Researcher: The target is Staphylococcus aureus teicoplanin resistance associated membrane protein TcaA: MKNKLIEFFAGYSLANNAAFNQSDFDFVSSYIKKGSSFYDDVKKRVSKGSLMMISSPQIIDAEKHGDKITATVRLINENGKQVDKEYELEQGSQDRLQLIKTSEK

The starting antibody Fv, with heavy (HC) and light (LC) chains each numbered sequentially, is: VH: QVQLQESGPGLVAPSQSLSITCTVSGFSYTSLPANWVRQPPGKGLEWLGMIFPDGITYYNSALKSRLSISKDNSKSQVFLKMNSLHTDDTARYYCARVGEYIIFYWGQGTTVTVSS VL: DIVLTQSPASLSASVGETVTITCRASGNILGDLAWYQQKQGKSPQLLVYYGGKVADGVPSRFSGSGSGTQYSLKINSLQPDDFGSYYCQHFNYPYTFGGGTKLEIK

Folding the sequences together gives this model.
Amino acid sequence: MKNKLIEFFAGYSLANNAAFNQSDFDFVSSYIKKGSSFYDDVKKRVSKGSLMMISSPQIIDAEKHGDKITATVRLINENGKQVDKEYELEQGSQDRLQLIKTSEK
Amino acid sequence: QVQLQESGPGLVAPSQSLSITCTVSGFSYTSLPANWVRQPPGKGLEWLGMIFPDGITYYNSALKSRLSISKDNSKSQVFLKMNSLHTDDTARYYCARVGEYIIFYWGQGTTVTVSS
Amino acid sequence: DIVLTQSPASLSASVGETVTITCRASGNILGDLAWYQQKQGKSPQLLVYYGGKVADGVPSRFSGSGSGTQYSLKINSLQPDDFGSYYCQHFNYPYTFGGGTKLEIK
């Protein structure tokens, strides 16, 4: 479970930052569950250029509850500042992980 | 561990197409993009493009019109195709995947020579 | 697109010397930078990731530093095995490389 989360956040951070740098939500769309409020929020932020960058992600903590996973991720944001963010993920078909929610700690 | 092995044609004539297969093993491929890089003899590394797990592709803008990247998840394979080859396309071609950190895990590469 | 300017392009140094190779980004890459060593005929090998973290199995004489747009790779006490080419790479799409530094041991 932890190795899958580390790989997920490596892929997600690359895709997220590309989406903002290129103004193209398609970079990151597969990492976020379609239909979630987070999906719509990120799509809107990308279209408006409201940066939300994720660099050097480090998994600090993770808990699994059924098909839901909560992860605390330490990262460098768009202002170059280290922050901790909480992410909620869902494990879907074929063991695919997708984000459904995030909040700052 | 992630292992990557490139397989390509070796020698190809100008104006023809190049096809290279990358076989990936070692873990799940549902979250990580795959990348292609080349290196002409005696020269630097050039990023060619990538494919995300959902199949969406992005390419080096200078080469985009000649490149196609695809994959077959059931065989854990990623493919590079390059059309309209020139002798300047002679290079060692690498596949690479993002690993547990934001870094590339590199294959050994395969040399392609474009010559008459 | 972000351009990495790597310097010097080539460098000669003696065994036991300390050298520094630099990589300057045209925009802030937030520490998303790796350093690779490449021996002739081989694939690139990771030395440093996230701008300053040394990869497992890499000798302690290698170190990376930097933030924002300025990054360095330092090699203390050069050994004969250290000659080869060195590349930086950023991960703020597209994932381009610096031009390389060829290190020759005198």
């Amino acid at each position: 479970m932890k190795n899958k989360l580390i790989e997920f956040f490596a892929g997600y951070s690359l895709a997220n930052n590309a989406a903002f740098n290129q103004s193209d939500f398609d970079f990151v769309s597969s990492y976020i569950k379609k239909g979630s409020s987070f999906y719509d929020d990120v799509k809107k932020r990308v279209s408006k250029g409201s940066l939300m960058m994720i660099s050097s992600p480090q998994i600090i903590d993770a808990e699994k509850h059924g098909d839901k996973i909560t992860a605390t991720v330490r990262l460098i944001n768009e202002n170059g500042k280290q922050v901790d963010k909480e992410y909620e993920l869902e494990q879907g078909s074929q063991d695919r992980l997708q984000l459904i929610k995030t909040s700052e700690k | 561990q992630v292992q990557l092995q490139e397989s390509g044609p070796g020698l190809v004539a100008p104006s023809q197409s190049l096809s290279i297969t990358c076989t990936v093993s070692g873990f799940s491929y549902t979250s990580l993009p795959a990348n292609w890089v080349r290196q002409p003899p005696g020269k630097g590394l050039e990023w060619l493009g990538m494919i995300f797990p959902d199949g969406i592709t992005y390419y080096n803008s200078a080469l985009k019109s000649r490149l196609s990247i695809s994959k077959d998840n059931s065989k854990s394979q990623v493919f590079l195709k390059m059309n309209s080859l020139h002798t300047d396309d002679t290079a060692r071609y690498y596949c690479a995947r993002v690993g547990e950190y934001i870094i590339f895990y590199w294959g050994q590469g395969t040399t392609v020579t474009v010559s008459s | 697109d972000i351009v990495l300017t790597q310097s010097p392009a080539s460098l000669s140094a003696s065994v036991g010397e300390t050298v520094t190779i630099t990589c300057r980004a045209s925009g802030n890459i937030l520490g998303d930078l790796a350093w690779y060593q490449q021996k002739q005929g081989k694939s690139p090998q990771l030395l440093v990731y996230y701008g300053g973290k040394v990869a497992d199995g890499v000798p302690s004489r290698f170190s990376g530093s930097g933030s924002g747009t300025q990054y360095s790779l330092k090699i203390n006490s050069l050994q004969p095995d250290d000659f080869g080419s060195y590349y930086c790479q950023h991960f703020n799409y597209p994932y381009t490389f610096g031009g390389g530094t060829k290190l020759e041991i005198k």

Modeller: All structures and binding effects here are computed, not measured.

Researcher: What does LC Asn92Asp do in CDR-L3?

Modeller: It is predicted to impair binding. Asparagine only grazes target Asn17 and Asn21. Aspartate hydrogen-bonds to Asn21, but LC Asp32 stops packing against target Ser55. The new bond may not repay the cost of putting a charge there, and the starting design stays.

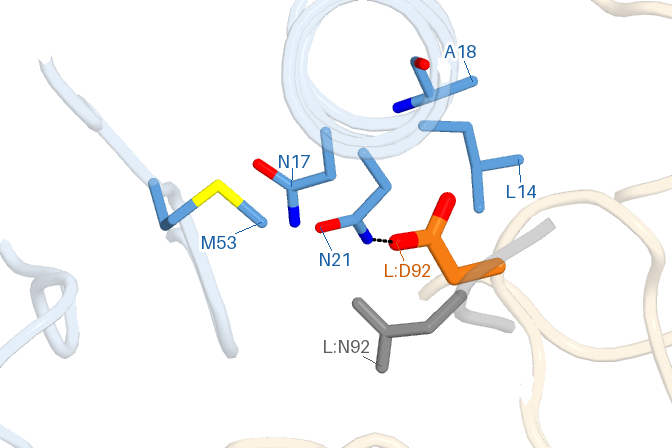
LC Asn92Asp, with the old side chain gray, the new one orange, and target residues including Asn17 and Asn21 blue. In every panel, a dashed line is a polar contact in that particular model; the text follows the consensus of the predictions, so the two can differ.

Researcher: What about HC Leu32Tyr + HC Ile56Pro + HC Glu100Leu + LC Leu30Tyr?

Modeller: This candidate is predicted to bind better and becomes the best design so far. HC Tyr32 keeps the contact with target Glu7, while HC Pro56 reaches target Phe27 as well as Asp26. HC Leu100 extends from target Ile6 to Asn3 and Glu7, removing a negative charge near that glutamate. LC Tyr30 trades target Ser55 for Ile76 and Gly80, and its backbone hydrogen-bonds to target Ser56. No single edit can take the credit.

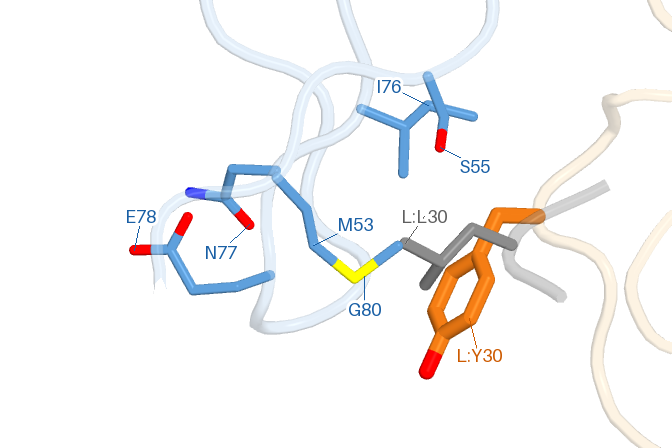
LC Leu30Tyr beside target Met53, Ser55, Ile76 and Gly80.

Researcher: How does HC Pro56Trp fare in CDR-H2?

Modeller: It is predicted to bind far worse. Proline rests against target Asp26 and Phe27, whereas tryptophan, despite its size, keeps only Asp26. HC Phe52 also loses target Leu14. A compact, rigid ring probably fits this loop better.

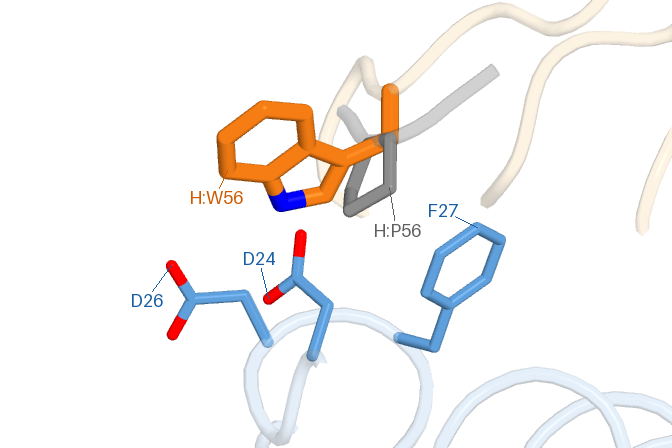
HC Pro56Trp beside target Asp24, Asp26 and Phe27.

Researcher: And HC Phe27Ile, in CDR-H1?

Modeller: Predicted binding is essentially unchanged, so phenylalanine stays. It has no stable target contact in this design, and isoleucine merely brushes target Asp95, suggesting a peripheral position.

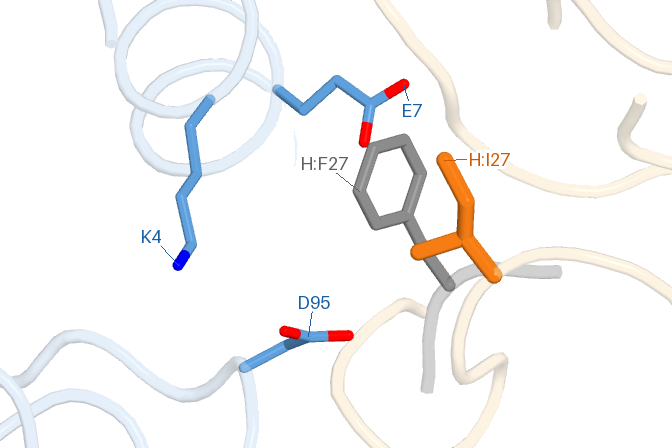
HC Phe27Ile with target Lys4, Glu7 and Asp95.

Researcher: What happens with HC Tyr101Gly in CDR-H3?

Modeller: The edit is computed to be favorable and is carried forward. Tyrosine lies against target Ile6, while glycine hardly reaches Ile6 or Ala10, and LC Lys53 loses a hydrogen bond to target Gln58. These losses don't explain the gain; perhaps glycine lets the loop adopt a less strained shape.

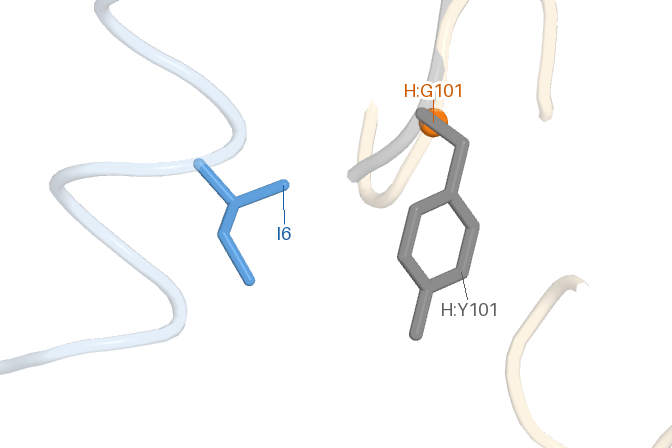
HC Tyr101Gly next to target Ile6.

Researcher: What does HC Ser31Asn do in CDR-H1?

Modeller: It is computed to be about neutral, and serine stays. A faint contact with target Tyr31 becomes a hydrogen bond, but through the binder's backbone, which needs no particular side chain.

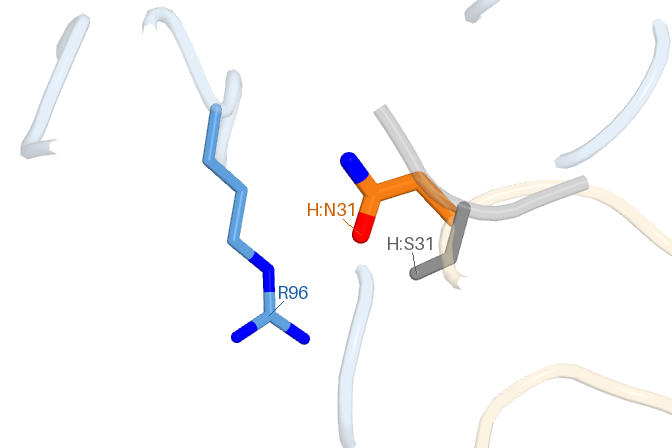
HC Ser31Asn near target Arg96.

Researcher: How about HC Tyr29Leu + HC Asp54Gly + HC Tyr58Thr + LC Asp32Ala?

Modeller: The combination is predicted to bind worse and is dropped. HC Gly54 loses aspartate's hydrogen bonds to target Ser29 and the Ser30 backbone, and LC Ala32 loses those to target Ser55 and Ser56. HC position 58 goes from packing against target Gln22 to skimming Gln22 and Phe27, while HC position 29 has no lasting contact either way. The missing hydrogen bonds are a plausible cause, though this candidate cannot separate the edits.

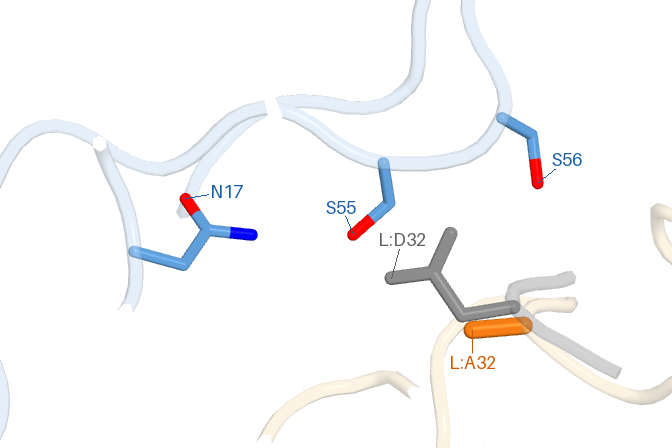
LC Asp32Ala with target Asn17, Ser55 and Ser56.

Researcher: And HC Leu100Gly, in CDR-H3?

Modeller: That is predicted to impair binding. Leucine lies against target Asn3 and Glu7; glycine only grazes Ala10 and Gly11. HC Pro33, Val98 and Ile102 also lose their packing along that target helix. Leucine seems to help seat the loop, and it stays.

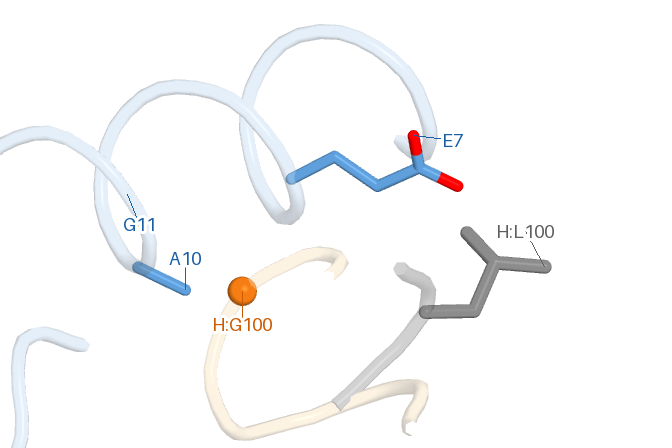
HC Leu100Gly, with the old binder laid onto the new pose, beside target Glu7, Ala10 and Gly11.

Researcher: What does the reversion LC Tyr30Leu do in CDR-L1?

Modeller: It is predicted to bind about equally well. Leucine keeps the contact with target Ile76 and the backbone hydrogen bond to Ser56, exchanging Gly80 for Ser55. Tyrosine is retained, but its ring appears dispensable, so the earlier combined gain may owe more to the HC edits.

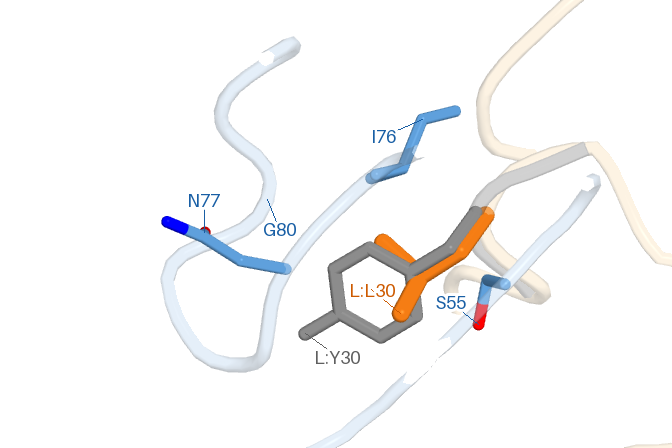
LC Tyr30Leu beside target Ser55, Ile76 and Gly80.

Researcher: What about HC Pro56Asn?

Modeller: It is computed to be strongly unfavorable. Asparagine loses target Phe27 and scarcely meets Asp26, and nearby HC Asp54 loses its hydrogen bonds to target Ser29 and Ser30. With both bulky and small polar replacements faring poorly, proline likely supplies loop shape as well as nonpolar contact.

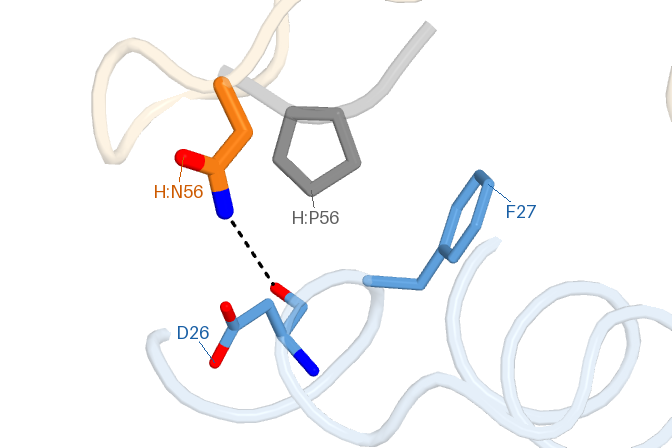
HC Pro56Asn beside target Asp26 and Phe27.

Researcher: How does HC Gly99Met fare in CDR-H3?

Modeller: This candidate is predicted to bind much worse. Glycine lightly touches target Glu7 and Ala10. Methionine packs against Glu7, but HC Pro33 loses target Gly11, and HC Phe52 loses target Leu14 and Ala18. Although other contacts appear, the added bulk may lever the binder away from this helix.

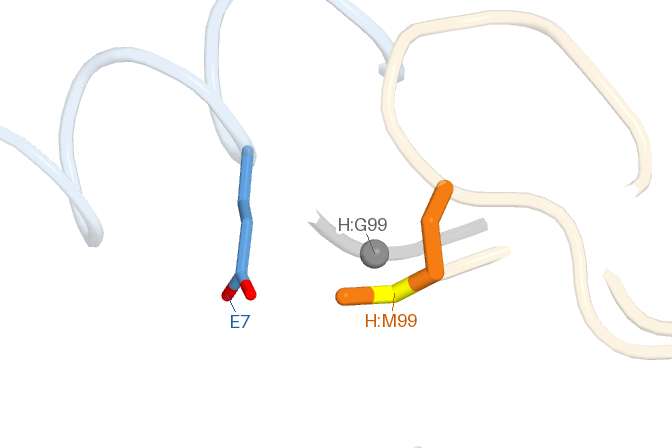
HC Gly99Met next to target Glu7.

Researcher: And HC Phe52Leu, in CDR-H2?

Modeller: It is predicted to impair binding severely. Phenylalanine spans target Leu14, Ala15, Ala18 and Phe27; leucine holds only Phe27. The binder shifts, and HC Pro53 and Pro56 lose target Tyr31 and Phe27, respectively. This nonpolar patch apparently needs the reach of a broad, flat ring.

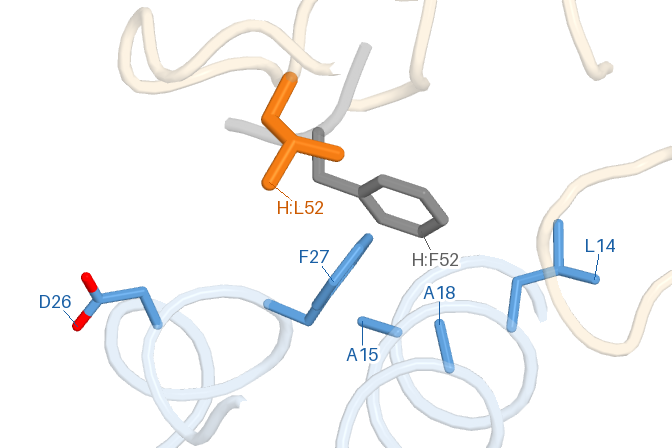
HC Phe52Leu with target Leu14, Ala15, Ala18 and Phe27.

Researcher: What comes of HC Thr30Val + HC Phe52Ala + LC Tyr30Gly + LC Tyr95Arg?

Modeller: Together they are computed to be highly unfavorable. The pose moves, HC Ala52 leaves the nonpolar patch, and LC Gly30 gives up target Ile76, Gly80 and the bond to Ser56. LC Arg95, like the tyrosine, only skims target Leu14, but brings a charge near it. HC Val30 gains just a glancing contact with target Gln94. Losing HC Phe52 probably matters, given the leucine result, but the other edits may contribute.

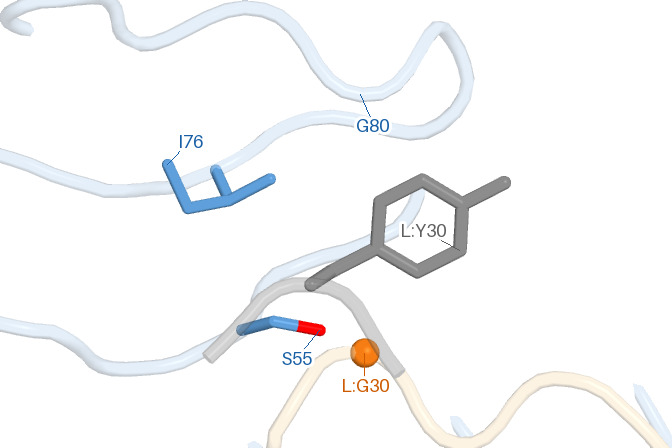
LC Tyr30Gly beside target Ser55, Ile76 and Gly80.

Researcher: What does HC Tyr58Thr do alone, in CDR-H2?

Modeller: It is predicted to improve binding, giving a new best design so far. Tyrosine rests on target Gln22, while threonine meets both Gln22 and Phe27, so its short, branched side chain may fit more closely. The earlier setback that included this edit therefore probably came from its companions.

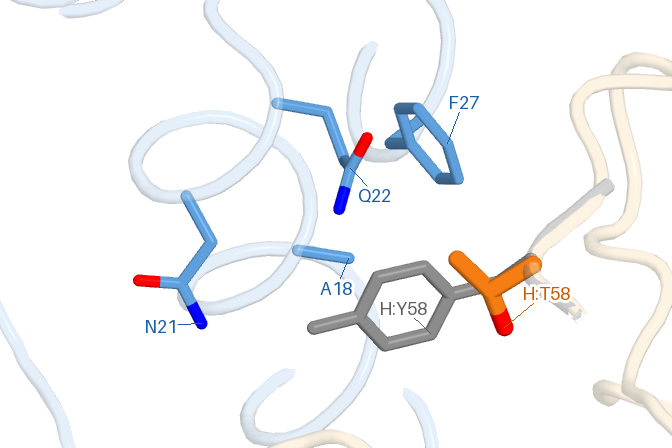
HC Tyr58Thr with target Ala18, Asn21, Gln22 and Phe27.

Researcher: And LC Asn92Asp on this background?

Modeller: It is predicted to bind far worse. Asparagine has no persistent contact here, whereas aspartate packs against and hydrogen-bonds to target Asn17. Despite further gains on the LC, HC Pro33, Thr58 and Val98 lose target Gly11, Phe27 and Ala10, respectively. Again, a new polar contact seems to come at the expense of packing elsewhere.

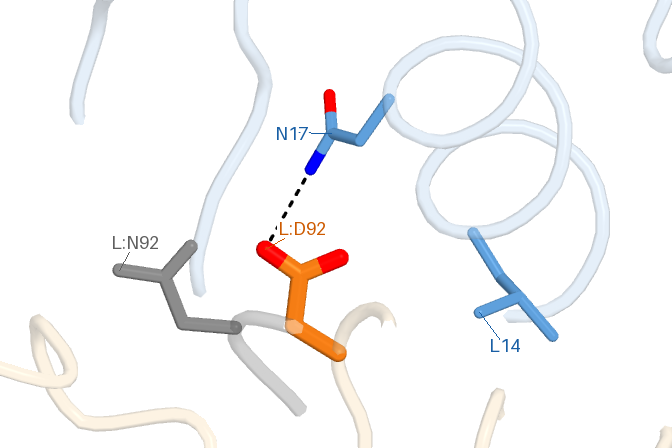
LC Asn92Asp near target Leu14 and Asn17.

Researcher: Which design is best overall?

Modeller: The one carrying HC Leu32Tyr + HC Ile56Pro + HC Tyr58Thr + HC Glu100Leu + HC Tyr101Gly + LC Leu30Tyr. It is predicted to bind far better than the start, with a confidently modelled interface. Its sequence is: VH: QVQLQESGPGLVAPSQSLSITCTVSGFSYTSYPANWVRQPPGKGLEWLGMIFPDGPTTYNSALKSRLSISKDNSKSQVFLKMNSLHTDDTARYYCARVGLGIIFYWGQGTTVTVSS VL: DIVLTQSPASLSASVGETVTITCRASGNIYGDLAWYQQKQGKSPQLLVYYGGKVADGVPSRFSGSGSGTQYSLKINSLQPDDFGSYYCQHFNYPYTFGGGTKLEIK

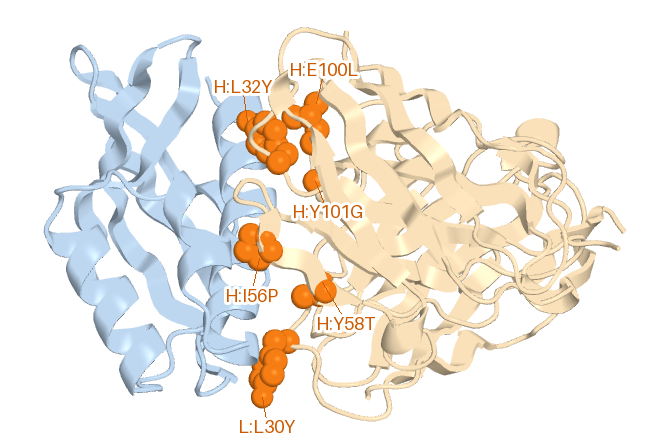
The final complex, with the target pale blue, the binder pale orange, and side chains that differ from the start as orange spheres.

Researcher: What does this target want from a binder?

Modeller: The predictions favor an aromatic ring at HC 52 over target Leu14, Ala15, Ala18 and Phe27, with compact HC Pro56 and Thr58 also meeting that phenylalanine. In CDR-H3, they favor leucine at HC 100 against target Asn3 and Glu7, flanked by glycines. At LC 30, tyrosine or leucine serves to cover target Ile76.

The modelled polar anchors are HC Asp54 at target Ser29 and Ser30, LC Asp32 at target Ser55 and Ser56, and a salt bridge from HC Arg97 to target Glu7, though none is tested alone.

The predictions disfavor shrinking HC Phe52, replacing HC Pro56, adding bulk at HC 99, stripping the side chain from HC 100, and placing aspartate at LC 92, even though it adds a hydrogen bond.